Q: What is the starting design, and how does it sit on its target?

A: It is a 66-residue minibinder against a bacterial DUF1653 domain-containing protein. All structures and effects on binding here are computed estimates, not measurements.

Q: Here is the target: MREVRQGQFYRHFRNRLYQIVAVAEHSETGEQMVVYQALYGDYRVYVRPYEMFVSEVDHEKYPDVSQKYRFELVEFTRKEDGQENRQETAREDPAEEEVQKKQPVPRTDEMNQVDPVLLEFLDADTLEEKMHILAYNRNRMTEGLLNSIAISLDLVVEKKGIQAQYDEIMNCLGTMERFECNRMR

And the starting binder: QRRSFLRRAQKAFFVPFPDGTRLSFFLYSDGTVLVVVSRGDSDELYPLTRREARRFFRRFVRRLRR

Structure prediction before any mutation:
Amino acid sequence: MREVRQGQFYRHFRNRLYQIVAVAEHSETGEQMVVYQALYGDYRVYVRPYEMFVSEVDHEKYPDVSQKYRFELVEFTRKEDGQENRQETAREDPAEEEVQKKQPVPRTDEMNQVDPVLLEFLDADTLEEKMHILAYNRNRMTEGLLNSIAISLDLVVEKKGIQAQYDEIMNCLGTMERFECNRMR
Amino acid sequence: QRRSFLRRAQKAFFVPFPDGTRLSFFLYSDGTVLVVVSRGDSDELYPLTRREARRFFRRFVRRLRR
Repeated sequence: MREVRQGQFYRHFRNRLYQIVAVAEHSETGEQMVVYQALYGDYRVYVRPYEMFVSEVDHEKYPDVSQKYRFELVEFTRKEDGQENRQETAREDPAEEEVQKKQPVPRTDEMNQVDPVLLEFLDADTLEEKMHILAYNRNRMTEGLLNSIAISLDLVVEKKGIQAQYDEIMNCLGTMERFECNRMR
Repeated sequence: QRRSFLRRAQKAFFVPFPDGTRLSFFLYSDGTVLVVVSRGDSDELYPLTRREARRFFRRFVRRLRR
């Protein structure tokens, strides 16, 4: 019923997001296929027959799913600072996640905290301070932390591996500092 | 001219927040960054430039200081 098009975003009924990469025709059979990328995990690209992609959820197999279609179109959020992040979205229903394997309570604090190094880095006022923070914490860098730092600097770090990413970021900071000190740019 | 998403995302990462929010960043070759704010079953998708994504991210991170 809905028309699937390149560049659209869809949410699977298990709450995973996908981007439509292409709608293609199988060159031998003529069957329409949807090519889409997972926006999670390894970001793999999948293909599925169009009819299967647009099909409805089998609610006999999945009675707890409220979503009508297996994949539902997601629209972009309005950008006028459409951040209406009021508390209501921050509250989870405390109904009990007993389903959840009875995990011990204290884990919440550990799993959902932003790394303190990132906070310290963002609060530093000078490039020199930022470089010191990175150097002091070199032994606890992760790819996630380094990616967060890079985006905060408006940098695209293309190298793979923690050491290479760290070096690229430090080189960029050093270059920026040199221009700031020598040319006031 | 606008963010068309004609190609796949090239790189991605996410930042979980203490209140259960997850901020995800998907980087595209044309310089677009799709920022996704996830809370439970709710997702907000923002097609931004890298500079806009940087500012968006800084606002979210600084909220934790309060």

Which parts meet?

A: The binder's opening loop runs along target Gln6, Gln19 and Gln37. Binder Leu45, in the fourth strand, rests against target Phe9, Val74 and Phe76 and pairs its backbone with target Thr77. The binder's first strand and helix meet a helical target surface around Leu118 and Ile151. Each variant is compared with the parent, the best design so far.

Q: Evaluate the effect of binder substitutions Phe13→Met and Arg54→Val on affinity.

A: Predicted affinity rises sharply. Met13 keeps the ring's contacts with target Asn147 and Ile151 and also reaches Val156. On the helix, Val54 gives up a hydrogen bond to target Ser152 but lies against it and Asp154. Flexible methionine may fit this nonpolar patch better, though the pose shifts and neither substitution is isolated. This becomes the parent.

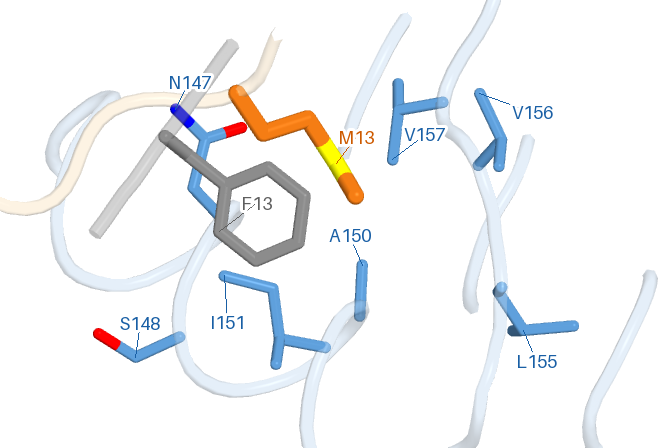
Phe13→Met near target Asn147, Ile151 and Val156, with the old side chain gray, the new orange and target residues blue. The close-ups each come from a single predicted structure, whose polar contacts are dashed; the discussion ignores those that don't recur across predictions.

Q: Are Lys11→His and Phe57→Leu expected to increase affinity?

A: No; a large decrease is expected. In a shifted pose, His11 hydrogen-bonds to target Tyr43, replacing lysine's contact with Val156 and salt bridge to Glu158. Leu57 leaves the ring's site at target Leu118, Ser148 and Ile151 for Met176. The smaller side chain may anchor the helix poorly. The parent stays.

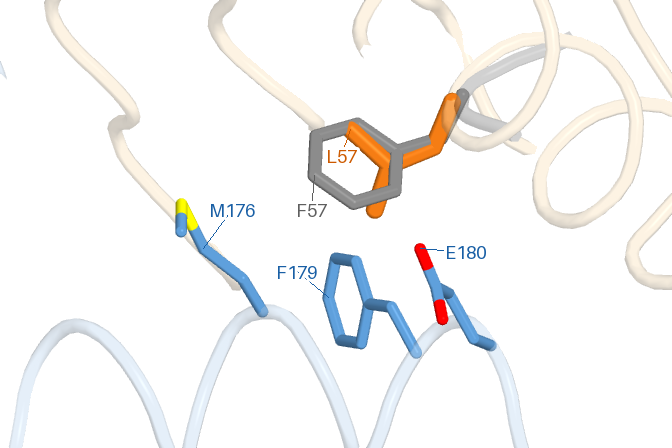
Phe57→Leu near target Met176, Phe179 and Glu180, with the old binder laid onto the new pose.

Q: Quick sanity check on Val15→His and Leu45→Asp: gain, loss, or wash?

A: A large predicted loss, with no reliable pose. In the parent, Val15 touches target Asn147, and Leu45 sits among target Phe9, Val74 and Phe76. Burying a charged aspartate there is probably costly, though the bulkier histidine could contribute. Neither is kept.

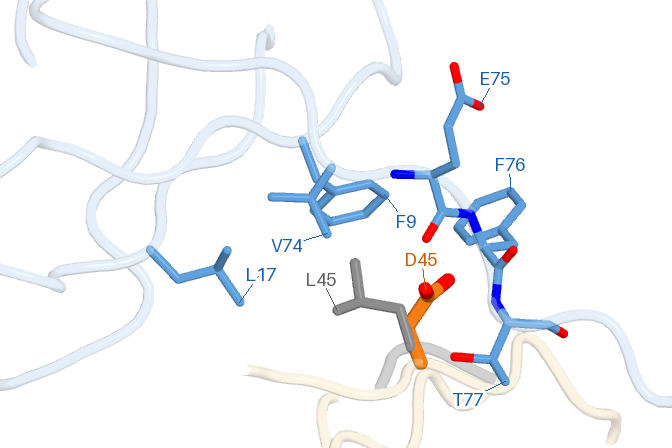
Leu45→Asp laid onto the parent's pose, near target Phe9, Val74 and Phe76.

Q: How do Ala9→His and Val15→Leu affect affinity?

A: Predicted affinity falls steeply. Loop position 9 loses its backbone hydrogen bond to target Gln37, and Leu15 leaves target Asn147, only grazing Val114 and Ser148. The pose moves, perhaps because these sites lack room for larger residues. The parent stands.

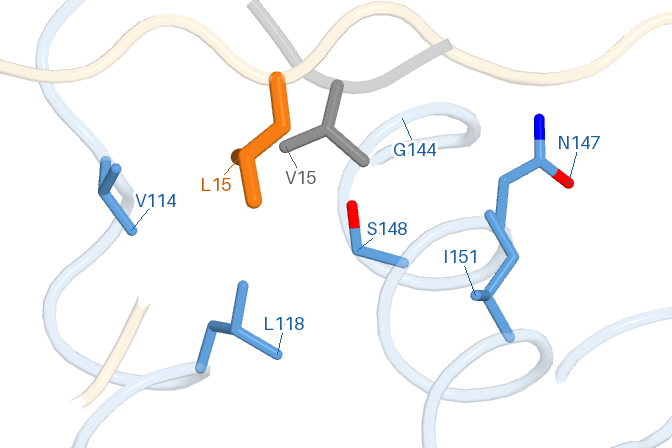
Val15→Leu near target Val114, Asn147 and Ser148.

Q: Should Leu34→Met and Leu45→Ile strengthen binding?

A: No; a decrease is expected. Met34, in the third strand, still meets target Phe9, and Ile45 retains leucine's contacts. However, binder Phe5 loses its hold on target Gly7, Phe9 and Gln19, so the altered shapes may disturb a shared hydrophobic cluster. Both are dropped.

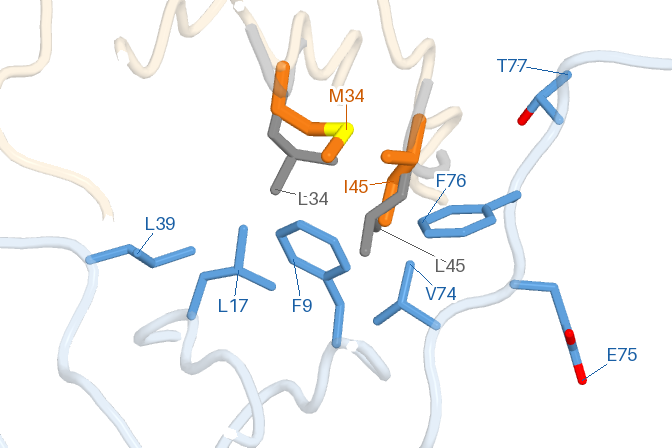
Leu34→Met and Leu45→Ile near target Phe9, Val74 and Phe76.

Q: Arg3→Phe and Arg7→Gly: gain, loss, or wash?

A: A predicted gain. Position 3 has no stable target contact before or after, and Gly7 preserves the backbone hydrogen bond to target Gln19. The loop resettles, with binder Ser4 and Phe5 replacing Leu6 in bonding to target Gln6. Glycine's flexibility may allow this, but the credit cannot be divided. This is the new parent.

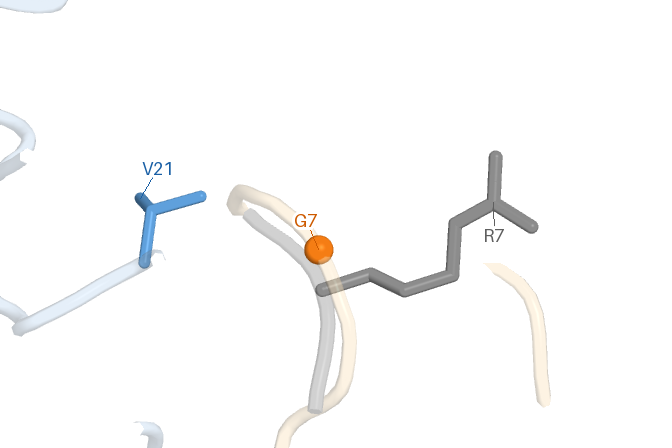
Arg7→Gly beside target Val21.

Q: Evaluate Gly7→Ser and Asp43→Glu.

A: There is no discernible effect on predicted affinity. Ser7 keeps the backbone bond to target Gln19, while the loop's bonds to target Gln6 rearrange. The longer Glu43 loses aspartate's salt bridge to target Arg11, suggesting that this bridge is not decisive. The parent is retained.

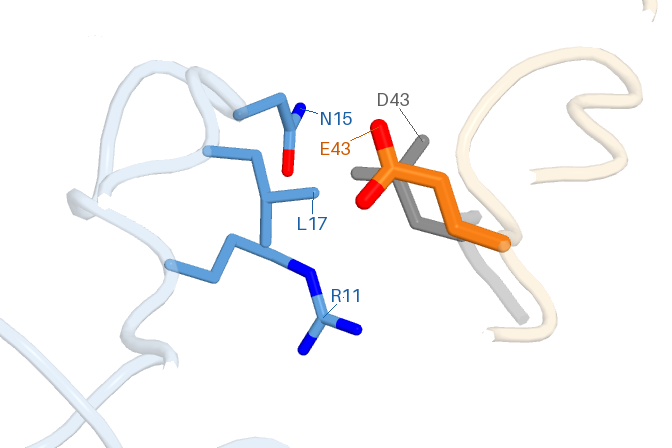
Asp43→Glu near target Arg11, Asn15 and Leu17.

Q: Is an increase expected from Met13→Glu and Phe25→Met?

A: No; a large decrease is expected. Glu13 loses target Ile151 and Val156 and only brushes Asn147, whereas Met25, in the second strand, maintains phenylalanine's contact with target Ile151. A charge facing that nonpolar patch is the likelier cause. Neither carries forward.

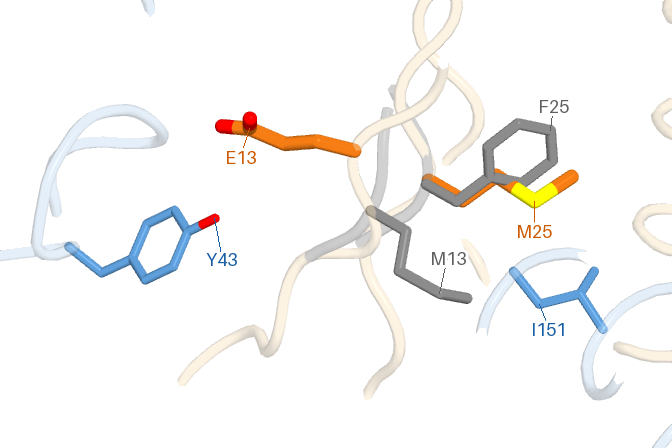
Met13→Glu and Phe25→Met near target Tyr43 and Ile151, with the old binder laid onto the new pose.

Q: Quick check on Leu27→Ala and Phe56→Tyr: which way do they go?

A: A predicted loss. Leu27 grazes target Val156 and Phe56 grazes target Lys79, while neither replacement holds a contact. Such marginal contacts explain little; packing within the binder may suffer. The parent stays.

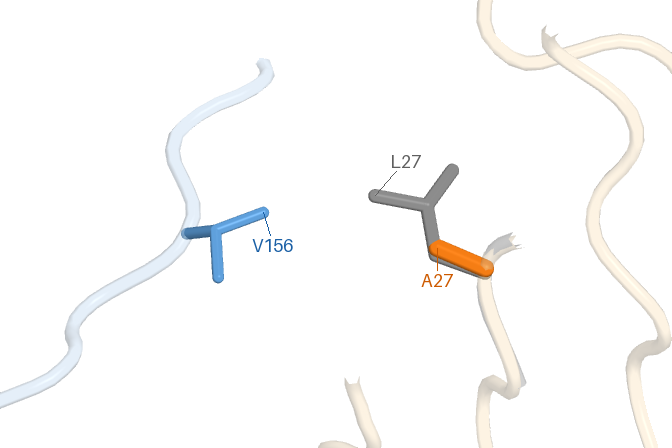
Leu27→Ala beside target Val156.

Q: What is the effect of Tyr28→Leu and Leu45→Ile?

A: Modelled affinity drops sharply. Leu28 loses tyrosine's hydrogen bond and packing with target Gln19. Ile45 keeps its hydrophobic neighbors, but its backbone bonds to target Thr77 disappear as the pose shifts. Isoleucine kept those bonds earlier, so losing the tyrosine plausibly adds to the damage. Both are discarded.

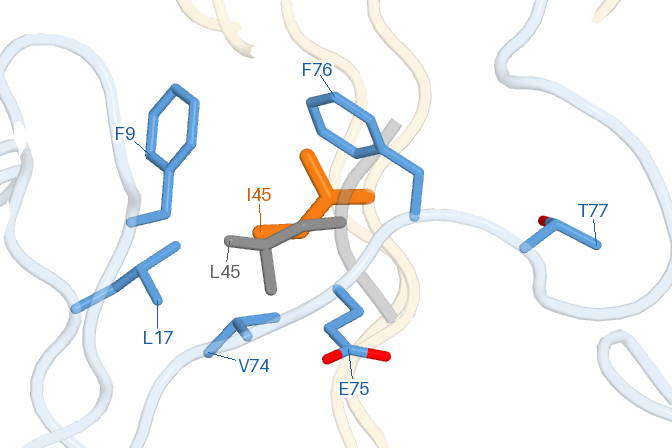
Leu45→Ile near target Phe9, Leu17, Phe76 and Thr77.

Q: Are Ala12→Thr and Leu45→Gln expected to raise affinity?

A: No; a large fall is expected. Thr12 rests against target Tyr43, as alanine does. In a shifted pose, Gln45 hydrogen-bonds to target Arg11 but loses Phe9, Val74 and the Thr77 pairing. A polar amide seems a poor fit for this hydrophobic site. The parent is unchanged.

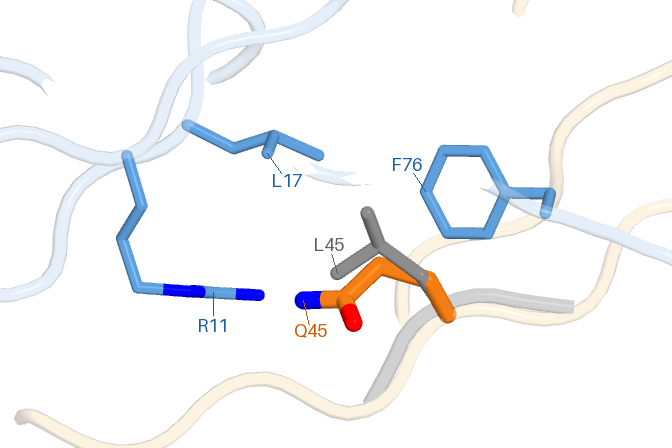
Leu45→Gln near target Arg11, Leu17 and Phe76, with the old binder laid onto the new pose.

Q: Gain, loss, or wash for Arg8→Leu and Tyr28→Lys?

A: A computed loss. Leu8 moves from target Val45 to Val21 and Gln37. Lys28 still hydrogen-bonds to target Gln19 but lacks the ring's packing, so that bond alone may not suffice. The pose also shifts, and binder Phe5 leaves target Phe9. Neither is adopted.

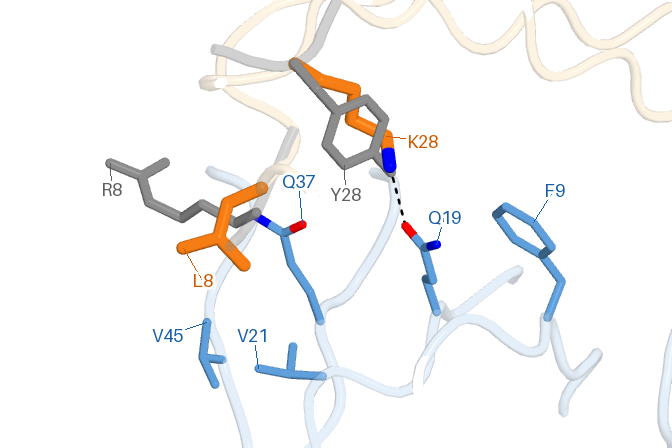
Arg8→Leu and Tyr28→Lys near target Gln19, Val21, Gln37 and Val45.

Q: Evaluate Val36→Ala and Val61→Ala.

A: Predicted affinity decreases greatly. Third-strand position 36 loses target Leu17, and helix position 61 now scarcely reaches target Val114 and Leu118. The pose shifts, presumably because alanine leaves both hydrophobic sites underfilled. The parent keeps its valines.

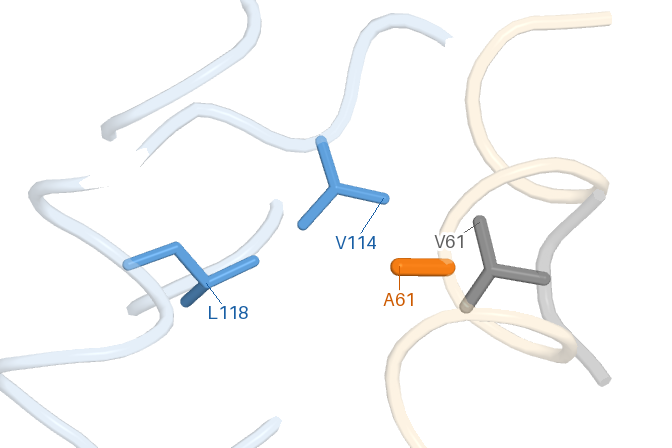
Val61→Ala near target Val114 and Leu118, with the old binder laid onto the new pose.

Q: Should Lys11→His and Arg65→Ala increase affinity?

A: Yes, an increase is expected. His11 lies against target Val156 and Glu158, and Ala65, at the helix's end, still touches target Leu119. The salt bridges to target Glu158 and Asp123 both go, so they appear dispensable, though the contacts do not explain the gain. Histidine's acceptability here points toward Phe57→Leu as the problem in its earlier pairing. This becomes the parent.

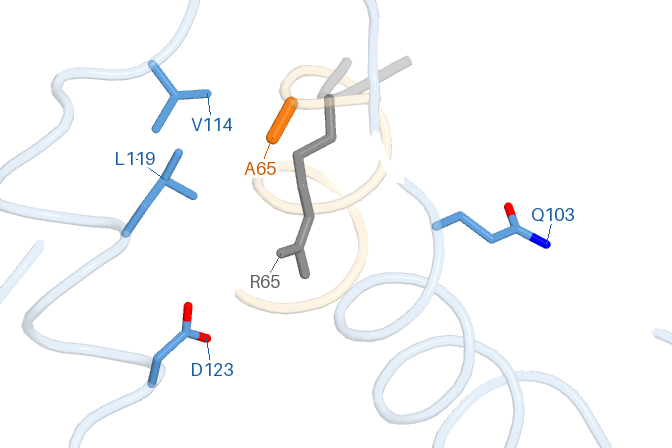
Arg65→Ala near target Leu119 and Asp123.

Q: Quick sanity check on Leu34→Phe and Phe57→Gly: gain, loss, or wash?

A: A large predicted loss, without a dependable pose. The parent's Leu34 meets target Phe9, and its Phe57 covers target Ser148 and Ile151. Phe34 may crowd its site, while glycine removes the ring and tends to destabilize helices. Neither is kept.

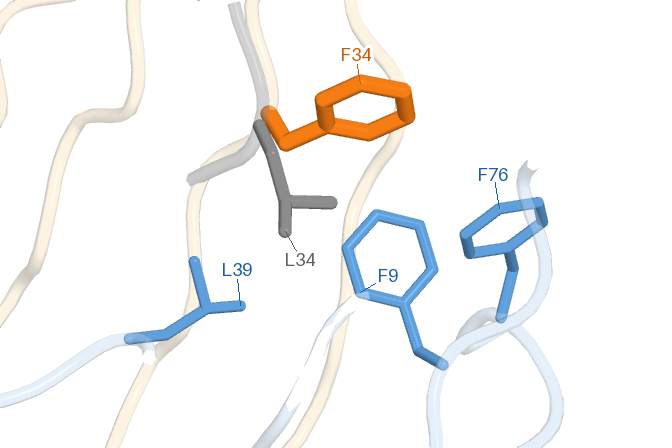
Leu34→Phe laid onto the parent's pose, near target Phe9, Leu39 and Phe76.

Q: What do Gly7→Met and Leu45→Phe do to affinity?

A: It is predicted to fall steeply. Met7 loses the backbone bond to target Gln19. Phe45 still touches target Leu17, Val74 and Phe76, but loses Phe9 and the Thr77 pairing as the pose moves. The ring may be too bulky to let the strands meet. The parent stands.

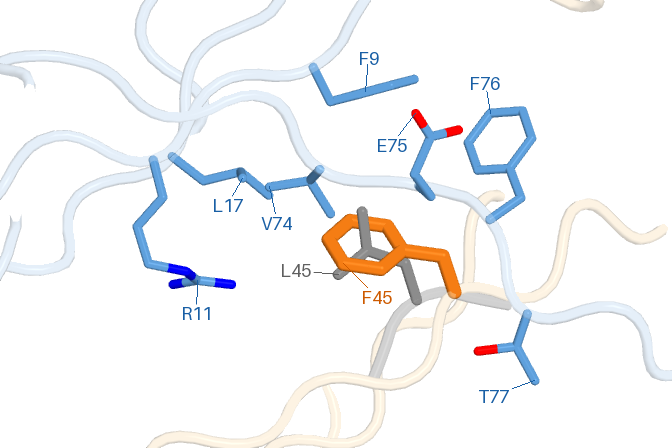
Leu45→Phe near target Phe9, Leu17, Phe76 and Thr77.

Q: Is tighter binding expected with Leu45→Ala and Tyr46→Phe?

A: No; weaker binding is expected. Ala45 retains only target Phe76, losing the backbone pairing, and Phe46 loses tyrosine's contact with target Thr77. The pose shifts, suggesting that alanine is too small to seat this strand. Both are dropped.

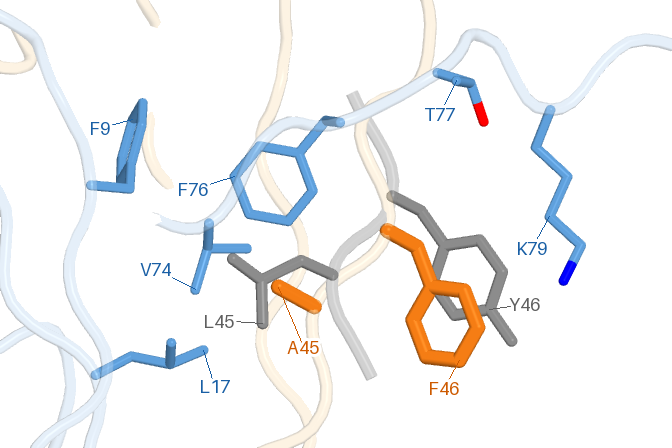
Leu45→Ala and Tyr46→Phe near target Phe9, Phe76 and Thr77.

Q: Phe14→Pro and Leu64→Lys: gain, loss, or wash?

A: A predicted loss. Position 14 loses its backbone hydrogen bond to target Asn147, plausibly because proline lacks an amide hydrogen. On the helix, Lys64 only skims target Val114, whereas leucine nestles against it and Gln113. The pose shifts, and the parent stays.

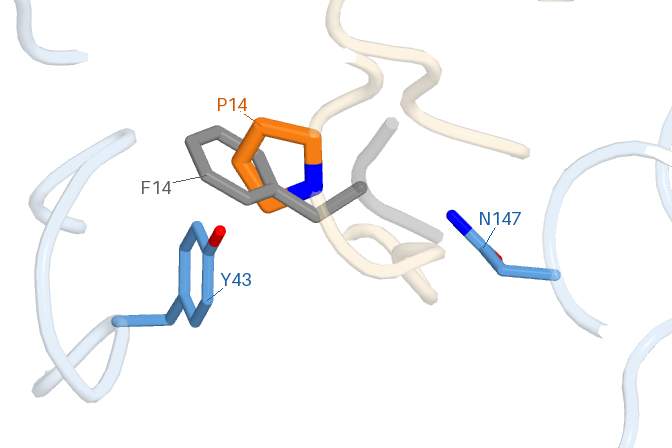
Phe14→Pro near target Tyr43 and Asn147.

Q: Which design is best overall?

A: The one carrying Arg3→Phe, Arg7→Gly, Lys11→His, Phe13→Met, Arg54→Val and Arg65→Ala. Its interface is confidently modelled, and its predicted binding is far stronger than the starting design's.

Its sequence is: QRFSFLGRAQHAMFVPFPDGTRLSFFLYSDGTVLVVVSRGDSDELYPLTRREAVRFFRRFVRRLAR

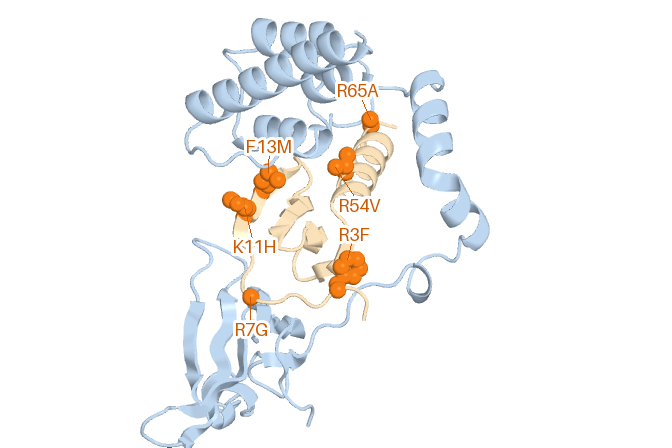
The final complex, with the target pale blue, the binder pale orange and side chains that differ from the start as orange spheres.

Q: What does this target want from a binder?

A: The predictions favor well-fitted hydrophobic side chains on two surfaces, although paired substitutions leave individual contributions uncertain. On the target's strands, around Phe9, Leu17, Val74 and Phe76, they favor binder Leu45 with its backbone paired to target Thr77, supported by binder Phe5, Leu34 and Val36. Every variant replacing Leu45 fares worse, even with isoleucine. On the helical side, they favor binder Met13 and Phe57 against target Ile151, compact valines at 15 and 54, and Val61 and Leu64 near target Val114.

Among polar contacts, the predictions favor binder Tyr28 against target Gln19, a small residue at binder position 7, and intact backbone bonds to target Gln19, Gln37 and Asn147. Salt bridges from binder positions 11, 43 and 65 appear optional. They disfavor charge at binder positions 13, 45 and 64, proline at 14, extra bulk at 9, 15 or 34, and shrinking the hydrophobic anchors at 36, 45, 57 and 61.